User: The target is an Ectothiorhodospira oxidoreductase probably involved in sulfite reduction.

Target sequence: MRDDESLPPDGSLLFGYERFVANALFYSQRPGGLGVILQPEDSLEPILPWLGRLNLIGLHFPRVADGRHYSTARLLRTRHGYQGELRATGEVYRDQLDFMRRVGFNAFQLPESEDPQAVLNGVRSPRAYPDLQYDLLRTA

Starting antibody Fv: VH: QVQLVQSGAEVKKPGASVKVSCKAFGYTFTNYLIHWVRQAPGQGLEWVGWIIMMVNLIRYAQKFQGRVTMTRDTSISTAYMELSRLRSDDTAVYYCARNDIFTEVNGIDYWGQGTMVTVSS VL: DIQMTQSPSSVSASVGDRVTIACQASQSISSSLNWYQQRPGKAPQLLIYKASTLQSGVPSRFSGSGSGTDFTLTINSLQPEDFATYYCQQSYDEYSTFGGGTKLEIK

Co-folded model of the target and the binder:
């Protein structure tokens, strides 16, 4: 799992959980923003040492009725004091956003079937990472 | 013990409405969603919709959109389904059933006893 | 809507037989497929979730397999209490659907 061959020399990067955990020390030394995307089954423990460095934590909702990341968000904000961007992604729809804000989310990436521009204008947008966003989205 | 207790059988005329209640016992109501599923006599299961207790987020099957309303009262751990403009082919047993939203189990693990709704002239 | 097609609609088998029930989705649902058993006059009960994971308390003679569009439920060494109707259900998208059911009759 080599990450140095595809990375731009600078700029902000968003990684999948397994790639981030395997290379966190290496990535933490780069200039620019650093982010990680978690699936509901991913453990917080391996990323806790890096919370001060992580500018963005994405929590992926595989289905609209999956509530596991509501708990993750509350733990990150209340128990662990994470202050950075906490982004909901995946099956996230407009009618759950007020609740998501209450549990700690401050950014949202909606499916294409929603109106992402209307929502993104009301919440901080992620930085653009064209080539590396493909790599992070291909975590399996 | 986990239980979902539904309101009693109803007999209605075409054009009327029915409201079925589903009271939850023995678990943290807001950690779950409630499905409503119906079964006409001698027929298979038909999904009507679901409501997530914590968020009050609702989805209806397209067939029922505009005729069904799902609500809940978290203070008494009770979900409701109201079906309007009833027709004879709405005659069925209506089940409420729960689904944990905080685990990877996305199947329905407990069902109510069912409420028979009969629609006849 | 994702359509779920079960086959066969009914099957007759003897105690001790192996029975296989198929469920096909109209589009990929990954592994978001559940199986239920419904005995006459009773509410359905969850047997299998995520295509292949047995619910707690379900005998090991039940197994599920498949991913994508094609799924199977297998009952090894059929017992008298397995007389029931079996349903598949997709929980992949925000609008769930059930298959038409398979009635298992014991000879």

Reply: All structures and outcomes here are computed predictions, not experimental measurements.

User: I number each chain sequentially, with H: for the binder's heavy chain, L: for its light chain and no prefix for the target. Does H:Ile101Phe with H:Thr103Lys disrupt association with the target?

Reply: No, association is predicted to be promoted. In CDR-H3, H:Ile101 rests against Gly67 and shares a backbone-to-backbone hydrogen bond with it. Phenylalanine keeps both and also reaches Ala65, Asp66 and Tyr70. H:Thr103 only grazes Arg63 and Arg68, and the lysine grazes just Arg68. Elsewhere, H:Glu104 meets Arg68 and L:Glu94 meets Tyr93, while H:Asn106 leaves Arg63.

The ring's wider coverage is a plausible reason, though this mutant cannot separate the two mutations. Both enter the running best.

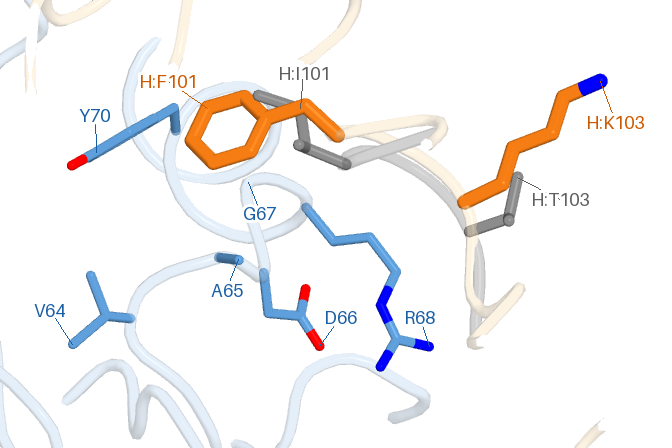
H:Ile101Phe and H:Thr103Lys near Ala65, Gly67, Arg68 and Tyr70, with old side chains gray, new ones orange and target residues blue. Here and below, any dashes link polar atoms that lie close in one sampled model; the text follows the consensus of the predictions, so the two can differ.

User: What's the binding verdict on H:Val55Met?

Reply: Favorable: much stronger predicted binding. In the running best, this CDR-H2 valine touches only Phe99, whereas methionine lies against Tyr70, Gln96 and Phe99. Its longer, flexible side chain probably suits the two aromatic rings, outweighing the loss of the contacts of H:Leu57 with Gln96 and L:Glu94 with Tyr93. The mutation is carried forward.

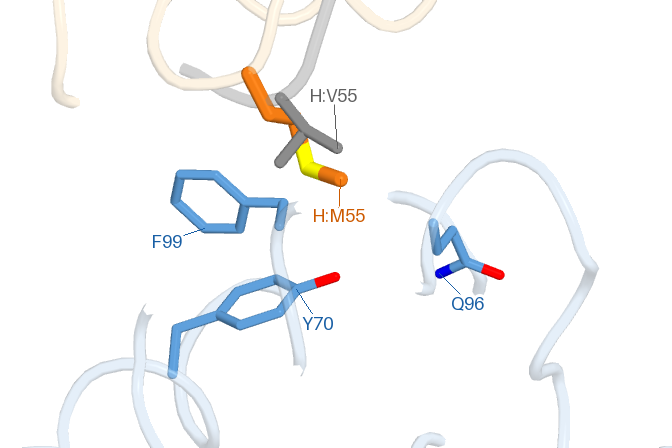
H:Val55Met beside Tyr70, Gln96 and Phe99.

User: I need a short answer for my report: what is the expected effect of H:Phe101Ile with H:Lys103Thr?

Reply: They are expected to diminish binding. Isoleucine holds on to Ala65, Gly67 and the backbone hydrogen bond but gives up Asp66 and Tyr70, and threonine merely brushes Arg63 and Arg68. H:Glu104 loses Arg68, while H:Leu57 regains Gln96. The phenylalanine and lysine pair thus still helps with H:Met55 present, and it stays.

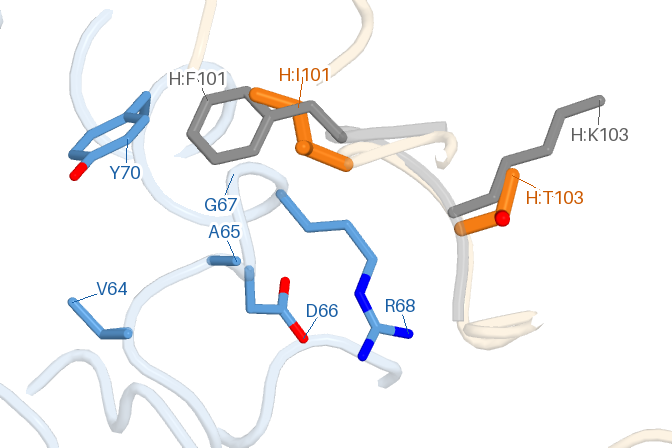
H:Phe101Ile and H:Lys103Thr with Asp66, Gly67, Arg68 and Tyr70.

User: Tell me what H:Glu104Trp with L:Glu94Asn does to affinity.

Reply: It lowers predicted affinity sharply. H:Glu104 in CDR-H3 lies against Arg68, while tryptophan contacts Arg63, Ala65 and Asp66 instead. In CDR-L3, L:Asn94 keeps the glutamate's contact with Val64 and adds hydrogen bonds to the Val64 backbone and Glu91. H:Phe102 also gains Tyr70.

However, the salt bridge from H:Arg59 to Asp95 disappears, H:Ile52 loses Ala65 and H:Phe101 loses Asp66. The new contacts may come at the expense of more valuable ones, but neither mutation can be blamed alone. Neither is kept.

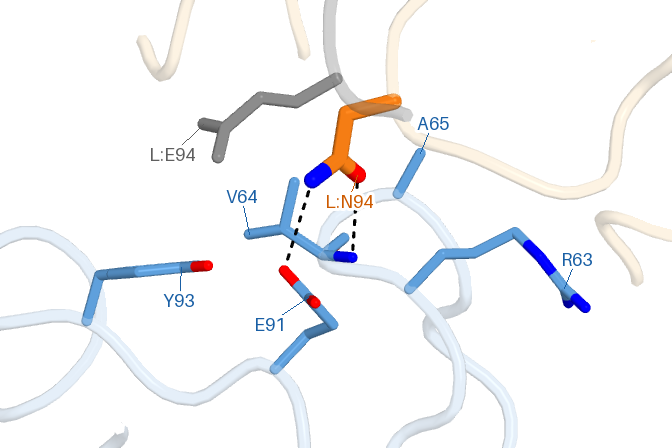
L:Glu94Asn among Arg63, Val64, Ala65, Glu91 and Tyr93.

User: Does H:Leu57Ser impair binding?

Reply: Yes, modelled binding is impaired. This CDR-H2 leucine sits against Asp95. Serine makes a hydrogen bond to Asp95 instead, and H:Ile52 loses Ala65. A hydrogen bond has to compete with water, so it probably fails to repay the lost nonpolar bulk. Leucine stays.

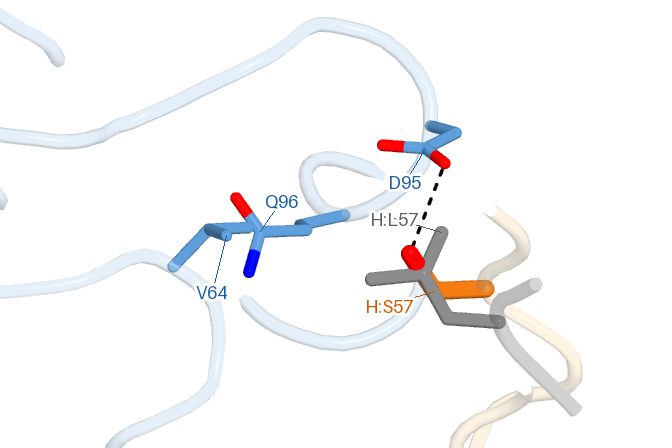
H:Leu57Ser near Val64, Asp95 and Gln96.

User: Does H:Trp50Lys with H:Phe101Val disrupt association?

Reply: Yes, association is predicted to be severely disrupted. In the running best, H:Trp50 of CDR-H2 covers Val64, and H:Phe101 spans Ala65, Asp66, Gly67 and Tyr70. The mutant cannot be placed reliably on the target, so its contacts are unknown. Removing two aromatic side chains and putting a charge near nonpolar Val64 could both be costly. The running best is unchanged.

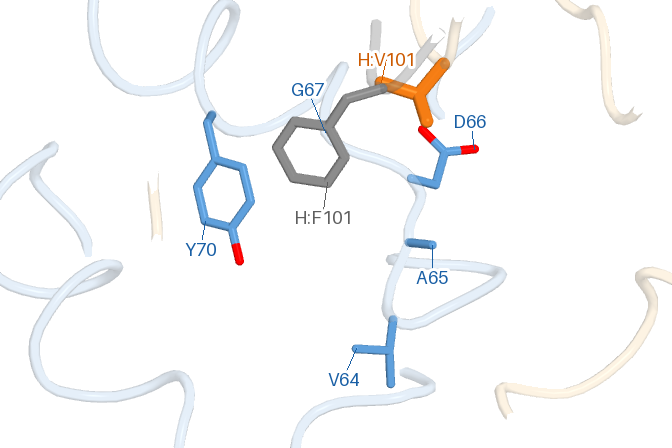
H:Phe101Val laid onto the earlier design's pose, with Ala65, Asp66, Gly67 and Tyr70.

User: What's the verdict on H:Leu57Met with H:Phe101Ile?

Reply: Unfavorable: weaker computed binding. Methionine adds Val64 and Gln96 to the leucine's contact with Asp95, while isoleucine retains only Gly67 and its backbone hydrogen bond. H:Phe102 gains Arg68, and H:Lys103 and H:Glu104 gain backbone hydrogen bonds to Arg63. These additions may not make up for the missing ring, although the methionine's own effect is unresolved. Both mutations are dropped.

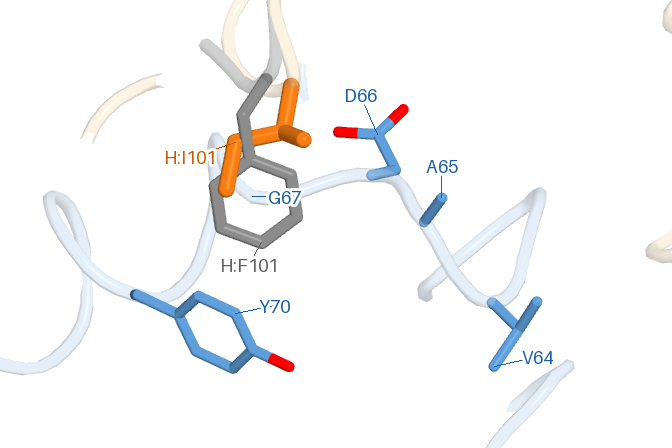
H:Phe101Ile beside Ala65, Asp66, Gly67 and Tyr70.

User: Briefly, what is the expected effect of H:Phe102Glu with L:Glu94Leu?

Reply: They are expected to diminish binding greatly. Beforehand, H:Phe102 in CDR-H3 touches Gly67 and L:Glu94 touches Val64. The mutant's modelled complex is too uncertain for contacts to explain the result. One mutation trades a ring for a charge and the other a charge for a nonpolar side chain, and either could be responsible. Neither goes forward.

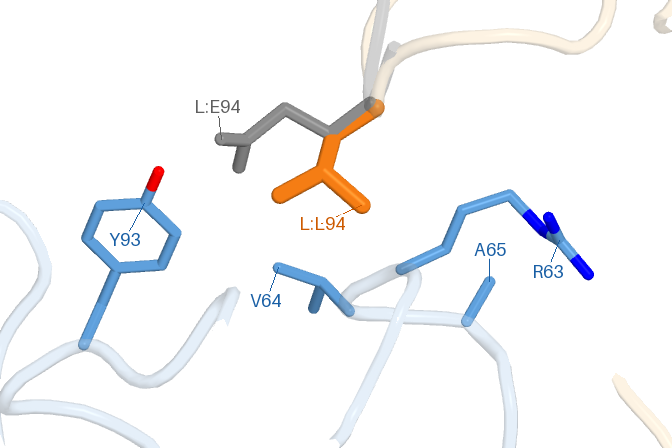
L:Glu94Leu superimposed on the earlier design's pose, near Arg63, Val64, Ala65 and Tyr93.

User: Tell me what H:Phe101Asp with L:Glu94Ile does to affinity.

Reply: It lowers predicted affinity by a wide margin. Again there is no trustworthy bound arrangement to inspect. Aspartate would remove the ring that covers Ala65, Asp66, Gly67 and Tyr70 and might be repelled by Asp66, while isoleucine would remove the polar group beside Val64. Their shares are unknown, and the running best stands.

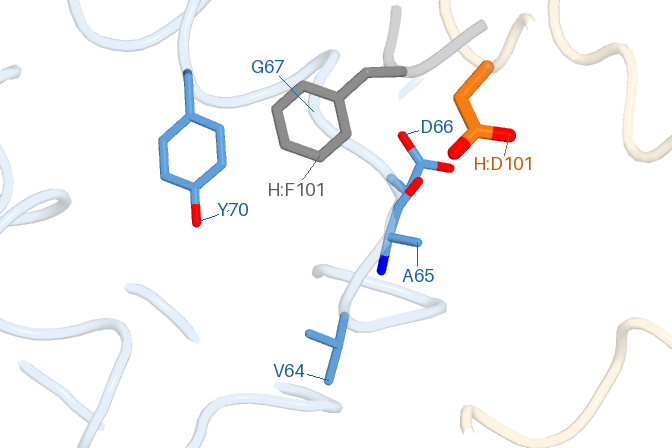
H:Phe101Asp overlaid on the earlier design's pose, with Ala65, Asp66, Gly67 and Tyr70.

User: Does H:Glu104Lys impair binding?

Reply: Yes, binding is predicted to be impaired. Glutamate rests against Arg68, whereas lysine hardly reaches it, and H:Ile52 loses Ala65. The likely reason is that a negative side chain suits the neighbouring arginine better than a positive one, even without a modelled salt bridge. Glutamate is retained.

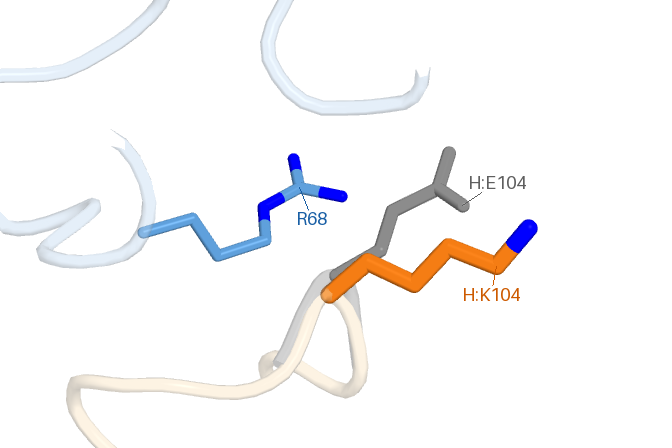
H:Glu104Lys next to Arg68.

User: Does H:Phe101Tyr disrupt association?

Reply: Yes, computed association is heavily disrupted. Tyrosine touches Ala65, Asp66, Gly67 and Tyr70 just as phenylalanine does, and keeps the backbone hydrogen bond. Elsewhere, H:Leu57 gains Gln96 and H:Ile52 loses Ala65. The contacts do not explain so large a drop. Perhaps the added hydroxyl is crowded or buried without a partner. Phenylalanine stays.

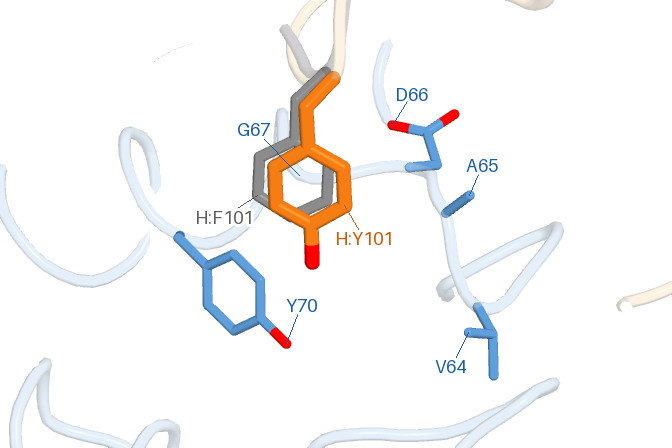
H:Phe101Tyr against Ala65, Asp66, Gly67 and Tyr70.

User: What's the binding verdict on H:Phe101Ile alone?

Reply: Unfavorable: weaker predicted binding. Isoleucine preserves the Gly67 contact and hydrogen bond but loses Ala65, Asp66 and Tyr70, while H:Phe102 picks up Arg68. With H:Lys103 unchanged, this mutant shows that phenylalanine has an advantage of its own, probably because its flat ring covers more of this patch. The running best keeps it.

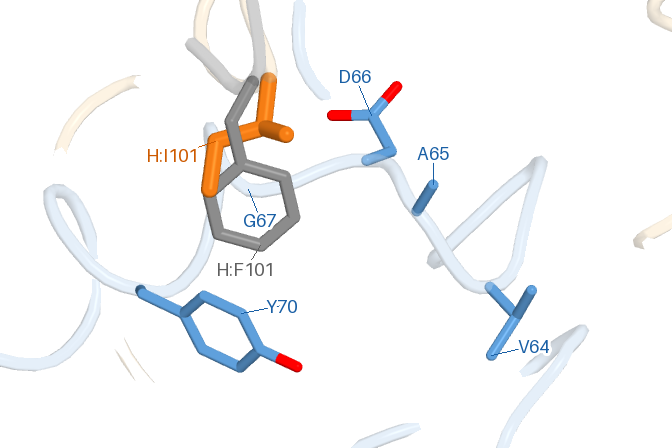
H:Phe101Ile with Val64, Ala65, Asp66, Gly67 and Tyr70.

User: For my report, what is the expected effect of L:Glu94Asp?

Reply: It is expected to enhance binding. Glutamate simply touches Val64. Aspartate, one carbon shorter, contacts Arg63 and Val64 and forms hydrogen bonds to the backbone of Val64 and Ala65. H:Ile52 shifts from Ala65 to Val64, and H:Leu57 also gains Val64.

Since the charge is the same, the gain probably comes from geometry, with the shorter side chain placing its carboxylate where the target backbone can use it. That apparently outweighs the nearby negative charge of Glu91. This mutant becomes the running best.

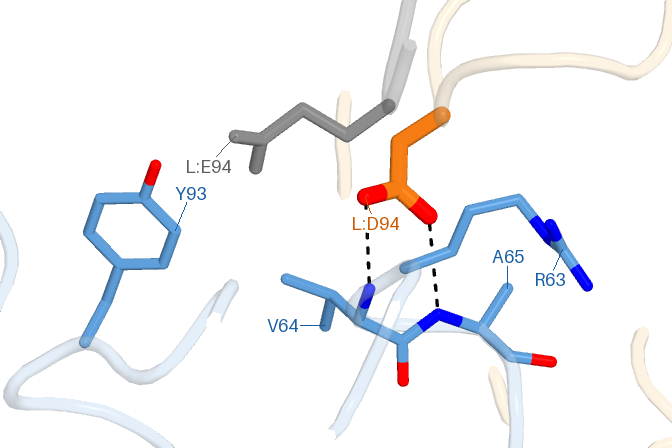
L:Glu94Asp beside Arg63, Val64, Ala65 and Tyr93.

User: Tell me what H:Phe101Leu does to affinity.

Reply: It lowers modelled affinity. Leucine maintains Ala65, Gly67 and the backbone hydrogen bond but misses Asp66 and Tyr70. H:Ile52 moves from Val64 back to Ala65, and Gln96 contacts H:Leu57 in place of H:Met55. As with isoleucine, nonpolar character seems insufficient without the ring's reach. The mutation is not kept.

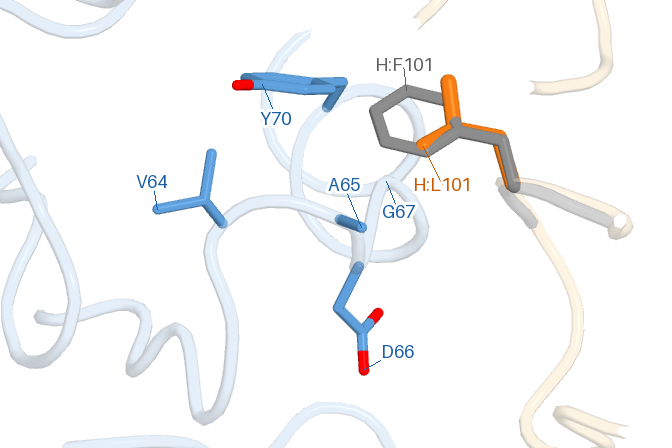
H:Phe101Leu near Ala65, Asp66, Gly67 and Tyr70.

User: Which design is best overall?

Reply: The one carrying H:Val55Met, H:Ile101Phe, H:Thr103Lys and L:Glu94Asp. It is predicted to bind far better than the start, and its interface is modelled with confidence.

Its sequence: VH: QVQLVQSGAEVKKPGASVKVSCKAFGYTFTNYLIHWVRQAPGQGLEWVGWIIMMMNLIRYAQKFQGRVTMTRDTSISTAYMELSRLRSDDTAVYYCARNDFFKEVNGIDYWGQGTMVTVSS VL: DIQMTQSPSSVSASVGDRVTIACQASQSISSSLNWYQQRPGKAPQLLIYKASTLQSGVPSRFSGSGSGTDFTLTINSLQPEDFATYYCQQSYDDYSTFGGGTKLEIK

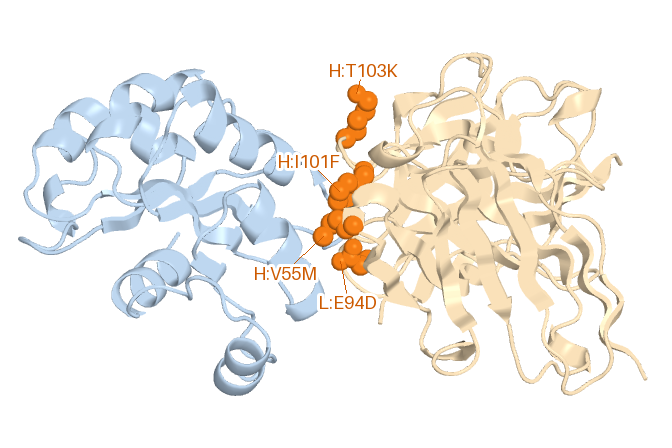
The whole final complex, with the target pale blue, the binder pale orange and the side chains that differ from the start as orange spheres.

User: What does this target want from a binder?

Reply: The predictions favor close coverage of the loop from Arg63 to Asp66 and of the helical residues Gly67, Tyr70, Gln96 and Phe99. Three choices have direct support from single mutations: methionine at H:55 to reach Tyr70, Gln96 and Phe99, phenylalanine at H:101 to lie across Ala65, Asp66, Gly67 and Tyr70, and a short aspartate at L:94 to hydrogen bond with the loop's backbone.

They also favor leucine over serine at H:57, and glutamate over lysine at H:104 beside Arg68. The modelled interface further rests on H:Leu33, H:Trp50 and H:Ile52 around Val64 and Ala65, H:Met54 on Phe99, H:Phe102 on Gly67 and the salt bridge from H:Arg59 to Asp95. None of these is varied alone, nor is H:Lys103, which has no demonstrated benefit of its own.

The predictions disfavor isoleucine, leucine and especially tyrosine at H:101. Double mutants that replace an interface aromatic with a charged residue fare very poorly, as does the one pairing H:Trp104 with L:Asn94. Extra contacts or hydrogen bonds do not by themselves improve predicted binding, so each is best weighed against the packing or salt bridge lost with it.